# Nanobody mutations against a Bosea DUF3572 protein

The target was a DUF3572 domain-containing protein from an unclassified Bosea, or possibly one domain of it. Its site was a mostly helical surface, with hydrophobic side chains bordered by charged ones. The binder was a 121-residue nanobody, numbered sequentially along its chain. All structures and effects reported here were computed, not measured.

Target sequence: MTERVVVRVVSAGQVDAAERLAITALGWISADIDRIGGFIDRTGIRADRIRQAAGSRDFLLGVLEHVMSDEEWLLMPFCAVSKASPREVCEARDVLASPYRIKHGSAENLVPKILPRRGFS

Starting nanobody, the first running best: EVQLVESGGGLVQPGGSLRLSCAASGSISDIDWTAWYRQAPGKGRELVAGILLEILIQYADSVKGRFTISRDNAKNTLYLQMNSLRPEDTAVYYCAFVFWDPGRDRVSHYWGQGTLVTVSS

Predicted starting complex, target first:
Amino acid sequence: MTERVVVRVVSAGQVDAAERLAITALGWISADIDRIGGFIDRTGIRADRIRQAAGSRDFLLGVLEHVMSDEEWLLMPFCAVSKASPREVCEARDVLASPYRIKHGSAENLVPKILPRRGFS
Amino acid sequence: EVQLVESGGGLVQPGGSLRLSCAASGSISDIDWTAWYRQAPGKGRELVAGILLEILIQYADSVKGRFTISRDNAKNTLYLQMNSLRPEDTAVYYCAFVFWDPGRDRVSHYWGQGTLVTVSS
């Protein structure tokens, strides 16, 4: 059985930065119809199955995983535009992928899953 | 096959408002990405606003706080409310729908023909 379970100790600032990088990546993907189409195709995330995409953290993780899935056509071009390094993208993905504990005061808690922001209905 | 028909463009003074509509001609129950793009003369086409998976809304930084995207799923109609218009918003505005096409087992997309918005004093 398993493997060690690693709980990351991260700051609220690291979580915020990871989320912002993922949101930036989503914007870059959305800016080009072929990139957003590829995102939908590769991730399998569909409007009629949004409950399966669960929460904003899982969705934002999926965005970064998608960018990292193709070094030549996604990761490197995104890094060039965003001025983020590939290492920073990888670190952001890792922050979003794992359970983690916020490093502050006596309130050392796992950060709850971030819910997606609702658009128009 | 779906056709998209934009309407609502026209000439308006700076500070004015317009509401664009994009009606789909066919029945599309599960549209994954619905968006407005624009193209100013001599420029590339850029994202203005989009709705991903019915809940995630993206706006270009240049229009945040001034434009509001919305959609009516029962009518397969996408709207763009444009307030506080500026001369730099002058462009042909295109709507785009991206969806998983189960009949073709792939992602498909459609563009509208465009509607001209001119912001000039």
């Amino acid at each position: 059985m398993t493997e060690r379970v690693v709980v990351r100790v991260v700051s609220a600032g690291q979580v915020d930065a990871a989320e912002r990088l993922a949101i930036t990546a989503l914007g870059w993907i959305s800016a080009d119809i072929d990139r957003i189409g590829g995102f939908i195709d590769r991730t399998g995330i569909r409007a009629d199955r949004i409950r399966q995409a669960a929460g904003s953290r899982d969705f934002l993780l999926g965005v970064l995983e998608h960018v990292m899935s193709d070094e030549e056509w996604l990761l490197m071009p995104f890094c060039a535009v965003s001025k983020a390094s590939p290492r920073e993208v990888c670190e952001a993905r890792d922050v979003l992928a794992s359970p983690y504990r916020i490093k502050h005061g006596s309130a050392e808690n796992l950060v709850p899953k971030i819910l997606p922001r609702r658009g128009f209905s | 096959e779906v056709q998209l028909v934009e309407s609502g463009g026209g000439l308006v003074q700076p500070g004015g408002s317009l509401r664009l509509s994009c009606a789909a001609s066919g029945s599309i129950s599960d549209i994954d990405w619905t968006a407005w793009y624009r193209q100013a003369p001599g420029k590339g086409r850029e994202l203005v606003a989009g709705i991903l998976l019915e809940i995630l809304i993206q706006y270009a930084d240049s229009v945040k706080g001034r434009f509001t995207i919305s959609r009516d799923n029962a009518k397969n109609t996408l709207y763009l409310q444009m307030n506080s218009l500026r001369p730099e918003d002058t462009a042909v505005y295109y709507c785009a729908f991206v969806f998983w096409d189960p009949g073709r087992d792939r992602v498909s997309h459609y563009w509208g023909q465009g509607t001209l918005v001119t912001v000039s004093s």

## 1. Positions 59 and 96

Y to N at position 59 and A to E at position 96 rendered the binder far less sticky toward the target in the prediction. No reliable pose emerged. Binder Y59 had made no consistent contact, while A96 grazed target I33. A charge beside that hydrophobic residue may have been costly, but neither mutation was tested alone.

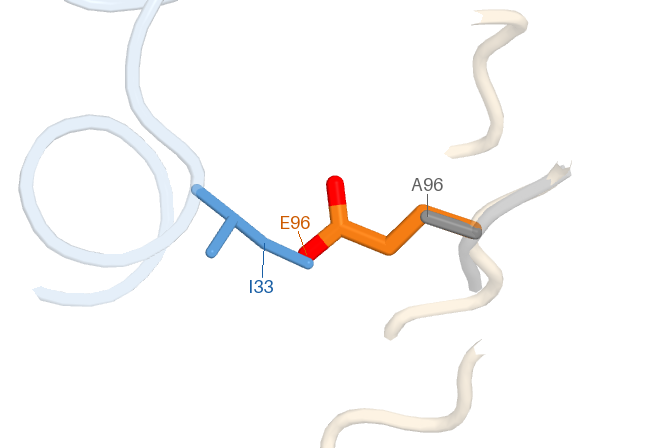
A to E at position 96 near target I33, overlaid on the earlier pose, with the old side chain gray, the new one orange and target residues blue. Dashes in these pictures mark polar contacts in a single prediction; a bond that most other predictions lack is treated as absent in the text.

## 2. Position 53

With L to Y at position 53, predicted binding was stronger than in the running best. In CDR2, leucine had rested against target I45, R46 and I50. Tyrosine kept these contacts, added F39, A47 and F59, and hydrogen-bonded to the I45 backbone. Its larger ring probably filled this mostly hydrophobic patch better. The mutation was carried forward.

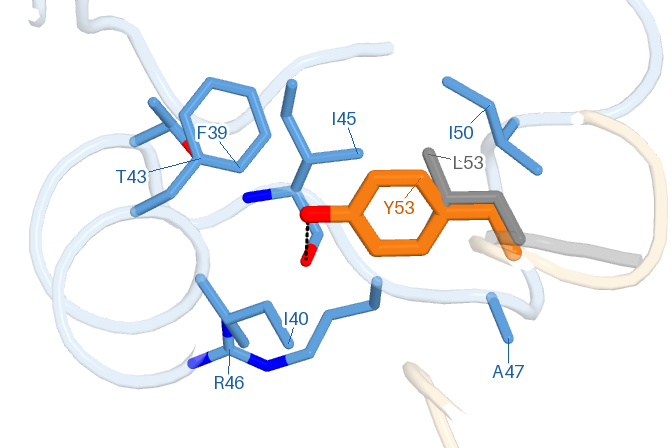
L to Y at position 53, with target F39, I45, R46, A47 and I50.

## 3. Positions 32 and 53

The predicted effect of D to F at position 32 and Y to P at position 53 was a reduction in binding. Binder F32 lost the aspartate's hydrogen bond to the target A47 backbone but spread across I40, I45, R46, A47 and I50. Proline only brushed target I50. The new ring apparently did not compensate for the missing tyrosine, and Y53 was kept.

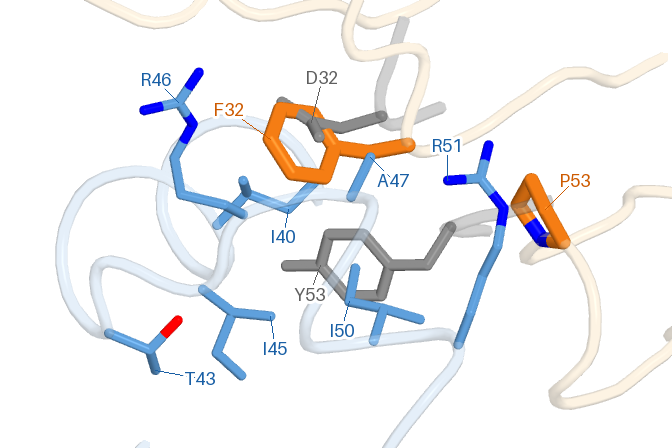
D to F at position 32 and Y to P at position 53, with target I40, I45, A47 and I50.

## 4. Positions 52 and 53

The candidate with L to I at position 52 and Y to Q at position 53 was a much weaker predicted hit than the running best. Binder residue 52 traded target I36 for L26 and F59. Glutamine retained target R46, A47 and I50 but lost F39, I45, F59 and the hydrogen bond. Reduced hydrophobic coverage was a plausible cause, with both mutations possibly contributing.

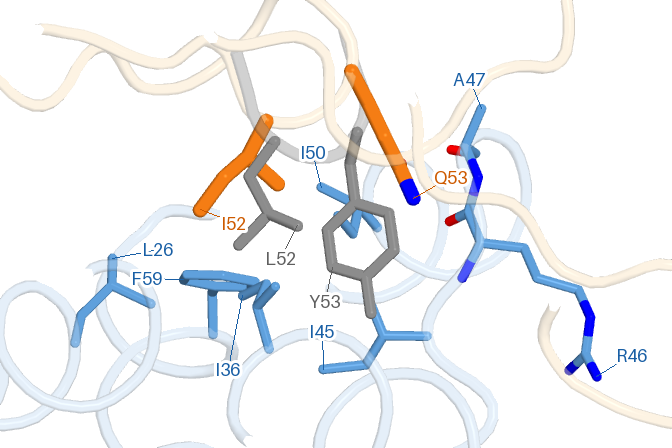
Y to Q at position 53 and L to I at position 52, with target L26, I36, I50 and F59.

## 5. Positions 30, 52, 55 and 56

With D to G at position 30, L to G at 52, I to L at 55 and L to S at 56, predicted affinity decreased sharply. The binder could not be placed with confidence. Its D30 had grazed target A47, and its L52, I55 and L56 had met target I36, A54 and F59, respectively. Glycine and serine removed much of CDR2's nonpolar bulk, which may explain the loss.

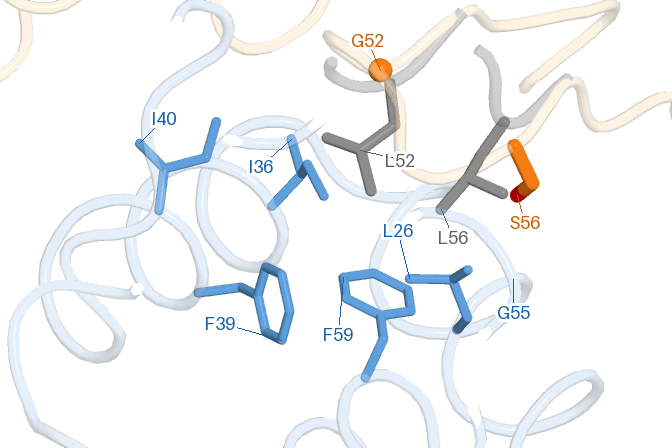
L to G at position 52 and L to S at position 56, overlaid on the earlier pose, with target L26, I36 and F59.

## 6. Positions 33, 54, 55 and 98

W to S at position 33, E to W at 54, I to M at 55 and V to L at 98 produced far weaker modelled binding. The pose was uncertain. Previously, binder W33 had covered target S30 and I36, and V98 had met I33 and I40. Serine could hardly replace that aromatic surface, although the other mutations may also have mattered.

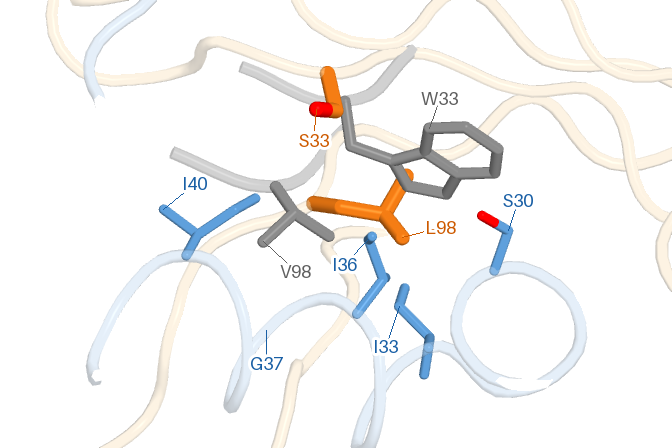
V to L at position 98 and W to S at position 33, overlaid on the earlier pose, with target S30, I33, I36 and I40.

## 7. Positions 32 and 98

D to W at position 32 and V to L at position 98 left the binder much less sticky in the model. Tryptophan lay against target I40, I45 and A47 without the aspartate's hydrogen bond, and leucine exchanged target I40 for I36. Binder Y53 lost target F39 and R46, suggesting that the added bulk disturbed its fit.

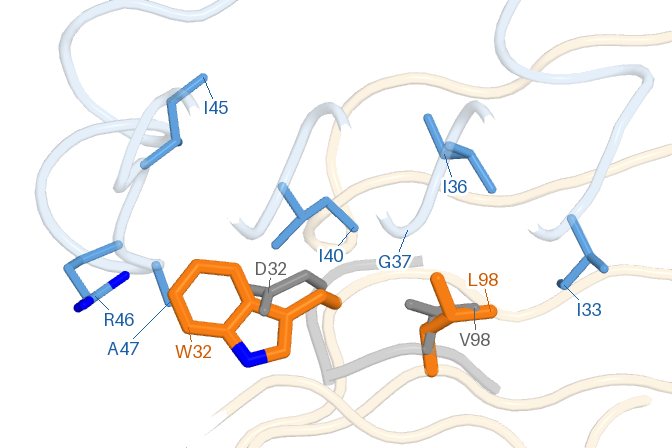
D to W at position 32 and V to L at position 98, with target I33, I36, I40, I45 and A47.

## 8. Positions 32, 52, 53 and 107

In the candidate with D to F at position 32, L to V at 52, Y to Q at 53 and V to P at 107, predicted binding was far weaker than in the running best. The pose shifted. Binder F32 took over target F39, I45 and F59, formerly reached by Y53, while Q53 kept only A47 and I50. Valine exchanged target I36 for F59, and proline preserved the contacts at position 107. Covering the patch from a different position apparently did not suffice.

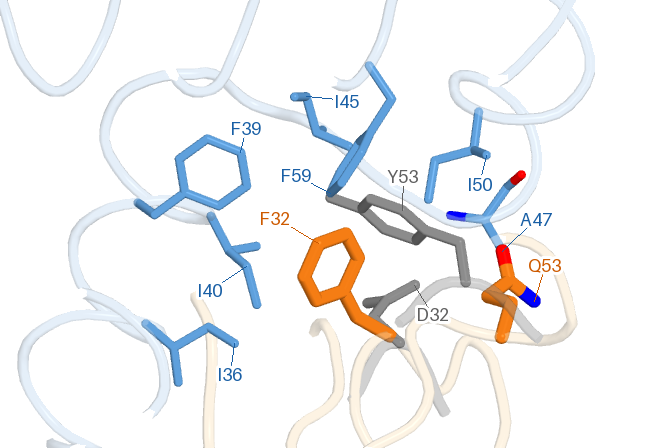
Y to Q at position 53 and D to F at position 32, with the old binder overlaid on the new pose, near target F39, I40, I45, I50 and F59.

## 9. Positions 53, 58, 96 and 100

The computed effect of Y to H at position 53, Q to K at 58, A to L at 96 and W to F at 100 was a large reduction in binding. No dependable pose was obtained. Binder Q58 and A96 had made only glancing contacts, and W100 had leaned on target R46. Histidine, smaller and more polar than tyrosine, may have suited the hydrophobic patch poorly, but its effect was not isolated.

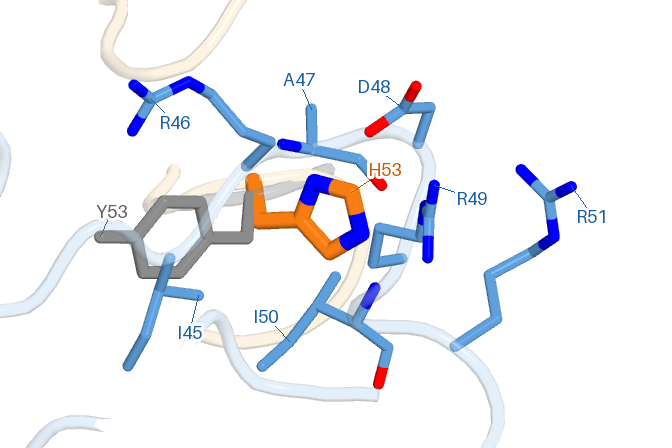
Y to H at position 53, overlaid on the earlier pose, with target I45, R46, A47 and I50.

## 10. Positions 33 and 56

The binder with W to F at position 33 and L to I at position 56 was a stronger predicted hit than the running best. Phenylalanine kept target S30 and I36, while isoleucine kept F59 and added L115. Binder E54 gained a salt bridge with target R51 and Q58 a hydrogen bond to S30, although V98 lost target I40. These conservative mutations may have let neighbouring polar groups settle into place. Both were carried forward.

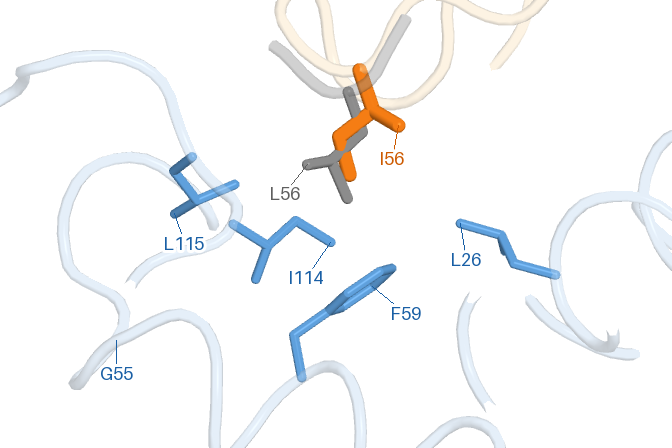
L to I at position 56, with target L26, F59 and L115.

## 11. Position 53

With Y to V at position 53, predicted affinity decreased. Valine still met target I45, R46, A47 and I50, but lost F39, I40, F59 and the backbone hydrogen bond. This single mutation suggested that hydrophobicity without the tyrosine's reach was insufficient. Y53 was retained.

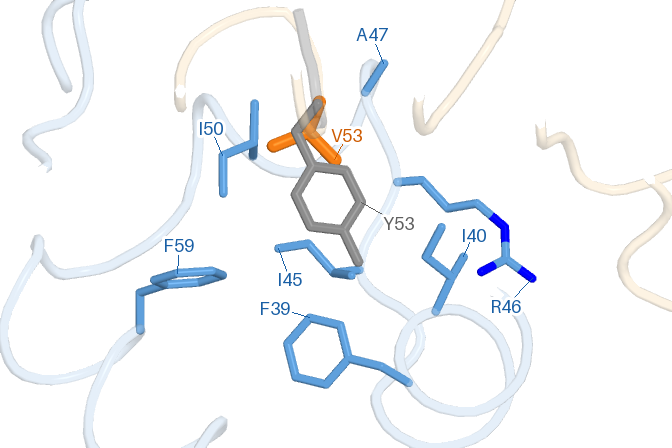
Y to V at position 53, with target F39, I40, I45, I50 and F59.

## 12. Positions 32, 53, 54 and 109

D to N at position 32, Y to K at 53, E to D at 54 and H to R at 109 produced much weaker predicted binding. Asparagine kept only target I40, lysine just grazed I50, and the shorter aspartate lost the R51 salt bridge. Arginine kept target I33 and added G37. The vacated hydrophobic patch and broken ion pair were plausible causes.

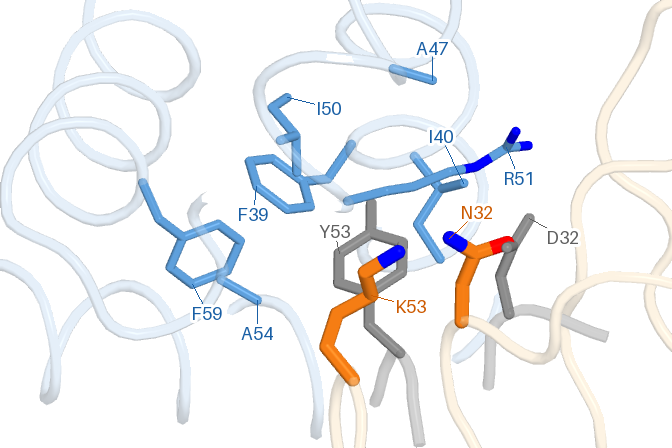
Y to K at position 53 and D to N at position 32, with target F39, I40, A47, I50 and F59.

## 13. Positions 33, 54, 96 and 98

F to L at position 33, E to Q at 54, A to P at 96 and V to N at 98 made the modelled binder far less sticky. No pose could be trusted. The mutations removed the ring beside target I36 and the charge opposite R51, put proline in a probable strand, and made a side chain facing target I33 polar. Any of these could have contributed.

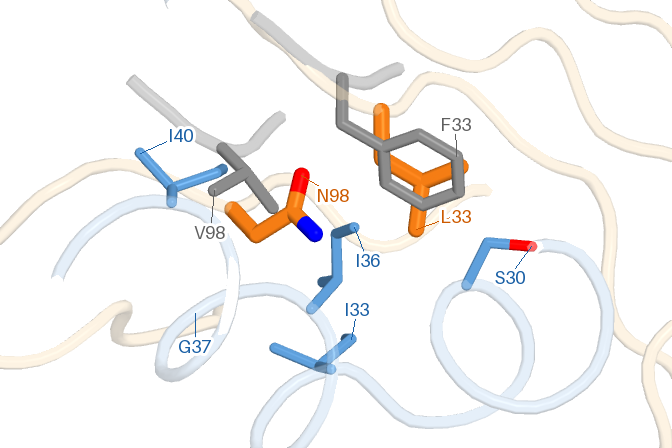
F to L at position 33 and V to N at position 98, overlaid on the earlier pose, with target S30, I33, I36 and I40.

## 14. Positions 32, 34, 107 and 109

With D to K at position 32, T to M at 34, V to I at 107 and H to S at 109, predicted binding was stronger than in the running best. Lysine kept only target I40, and position 34 still made no consistent contact. Isoleucine retained target G37, I40 and D41, while serine only skimmed I33. Binder L52, I55 and V98 gained target F59, R51 and I40, respectively, but Y53 lost F39 and its hydrogen bond. These mixed changes did not clearly explain the gain. All four mutations were carried forward.

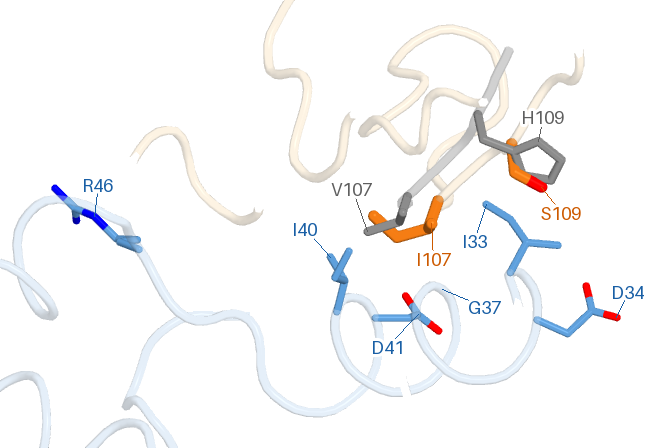
V to I at position 107 and H to S at position 109, with target I33, G37, I40 and D41.

## 15. Positions 55 and 109

The predicted effect of I to W at position 55 and S to W at position 109 was a large reduction in binding. The pose could not be resolved reliably. Binder I55 had rested against target I50 and R51, and S109 had skimmed I33. Either tryptophan may have been too bulky, and neither was kept.

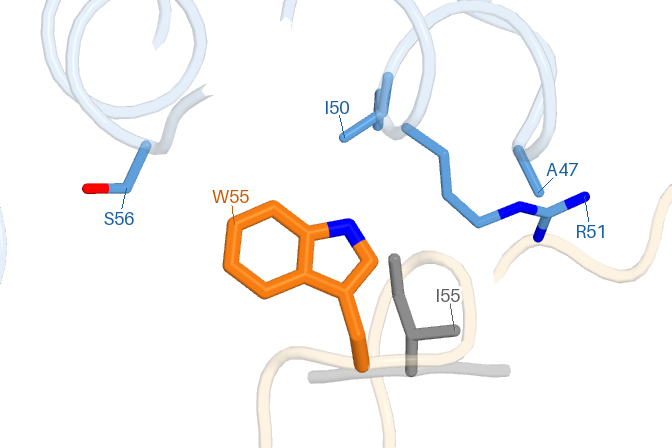
I to W at position 55, overlaid on the earlier pose, with target A47, I50, R51 and S56.

## What the predictions favored

Candidate 14 was the best overall, with a confidently modelled interface and far better predicted binding than the start. It carried K32, F33, M34, Y53, I56, I107 and S109.

Final sequence: EVQLVESGGGLVQPGGSLRLSCAASGSISDIKFMAWYRQAPGKGRELVAGILYEIIIQYADSVKGRFTISRDNAKNTLYLQMNSLRPEDTAVYYCAFVFWDPGRDRISSYWGQGTLVTVSS

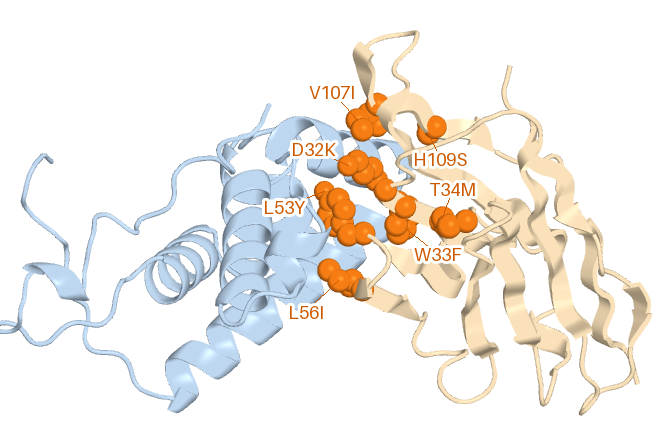
The final complex, with the target pale blue, the binder pale orange and side chains differing from the start as orange spheres.

The predictions favored a hydrophobic CDR2, with the clearest evidence for tyrosine at position 53, against target I45, A47, I50 and F59. It outperformed leucine and valine directly, and its hydrogen bond appeared dispensable. Aliphatic binder residues L52, I55 and I56 together covered target L26, I36, I40, I50 and F59. Aromatic F33 met target I36, while V98 and I107 met target I40 and W111 lay on I33. Polar contacts completed the interface: acidic E54 paired with target R51, and Y37 and Q58 hydrogen-bonded to target S30.

The predictions disfavored replacing Y53, stripping side-chain bulk from positions 33, 52 and 56, adding large rings at 32, 55 or 109, and altering E54, A96 or V98. Apart from Y53, these cautions rested on combined mutations and were less certain.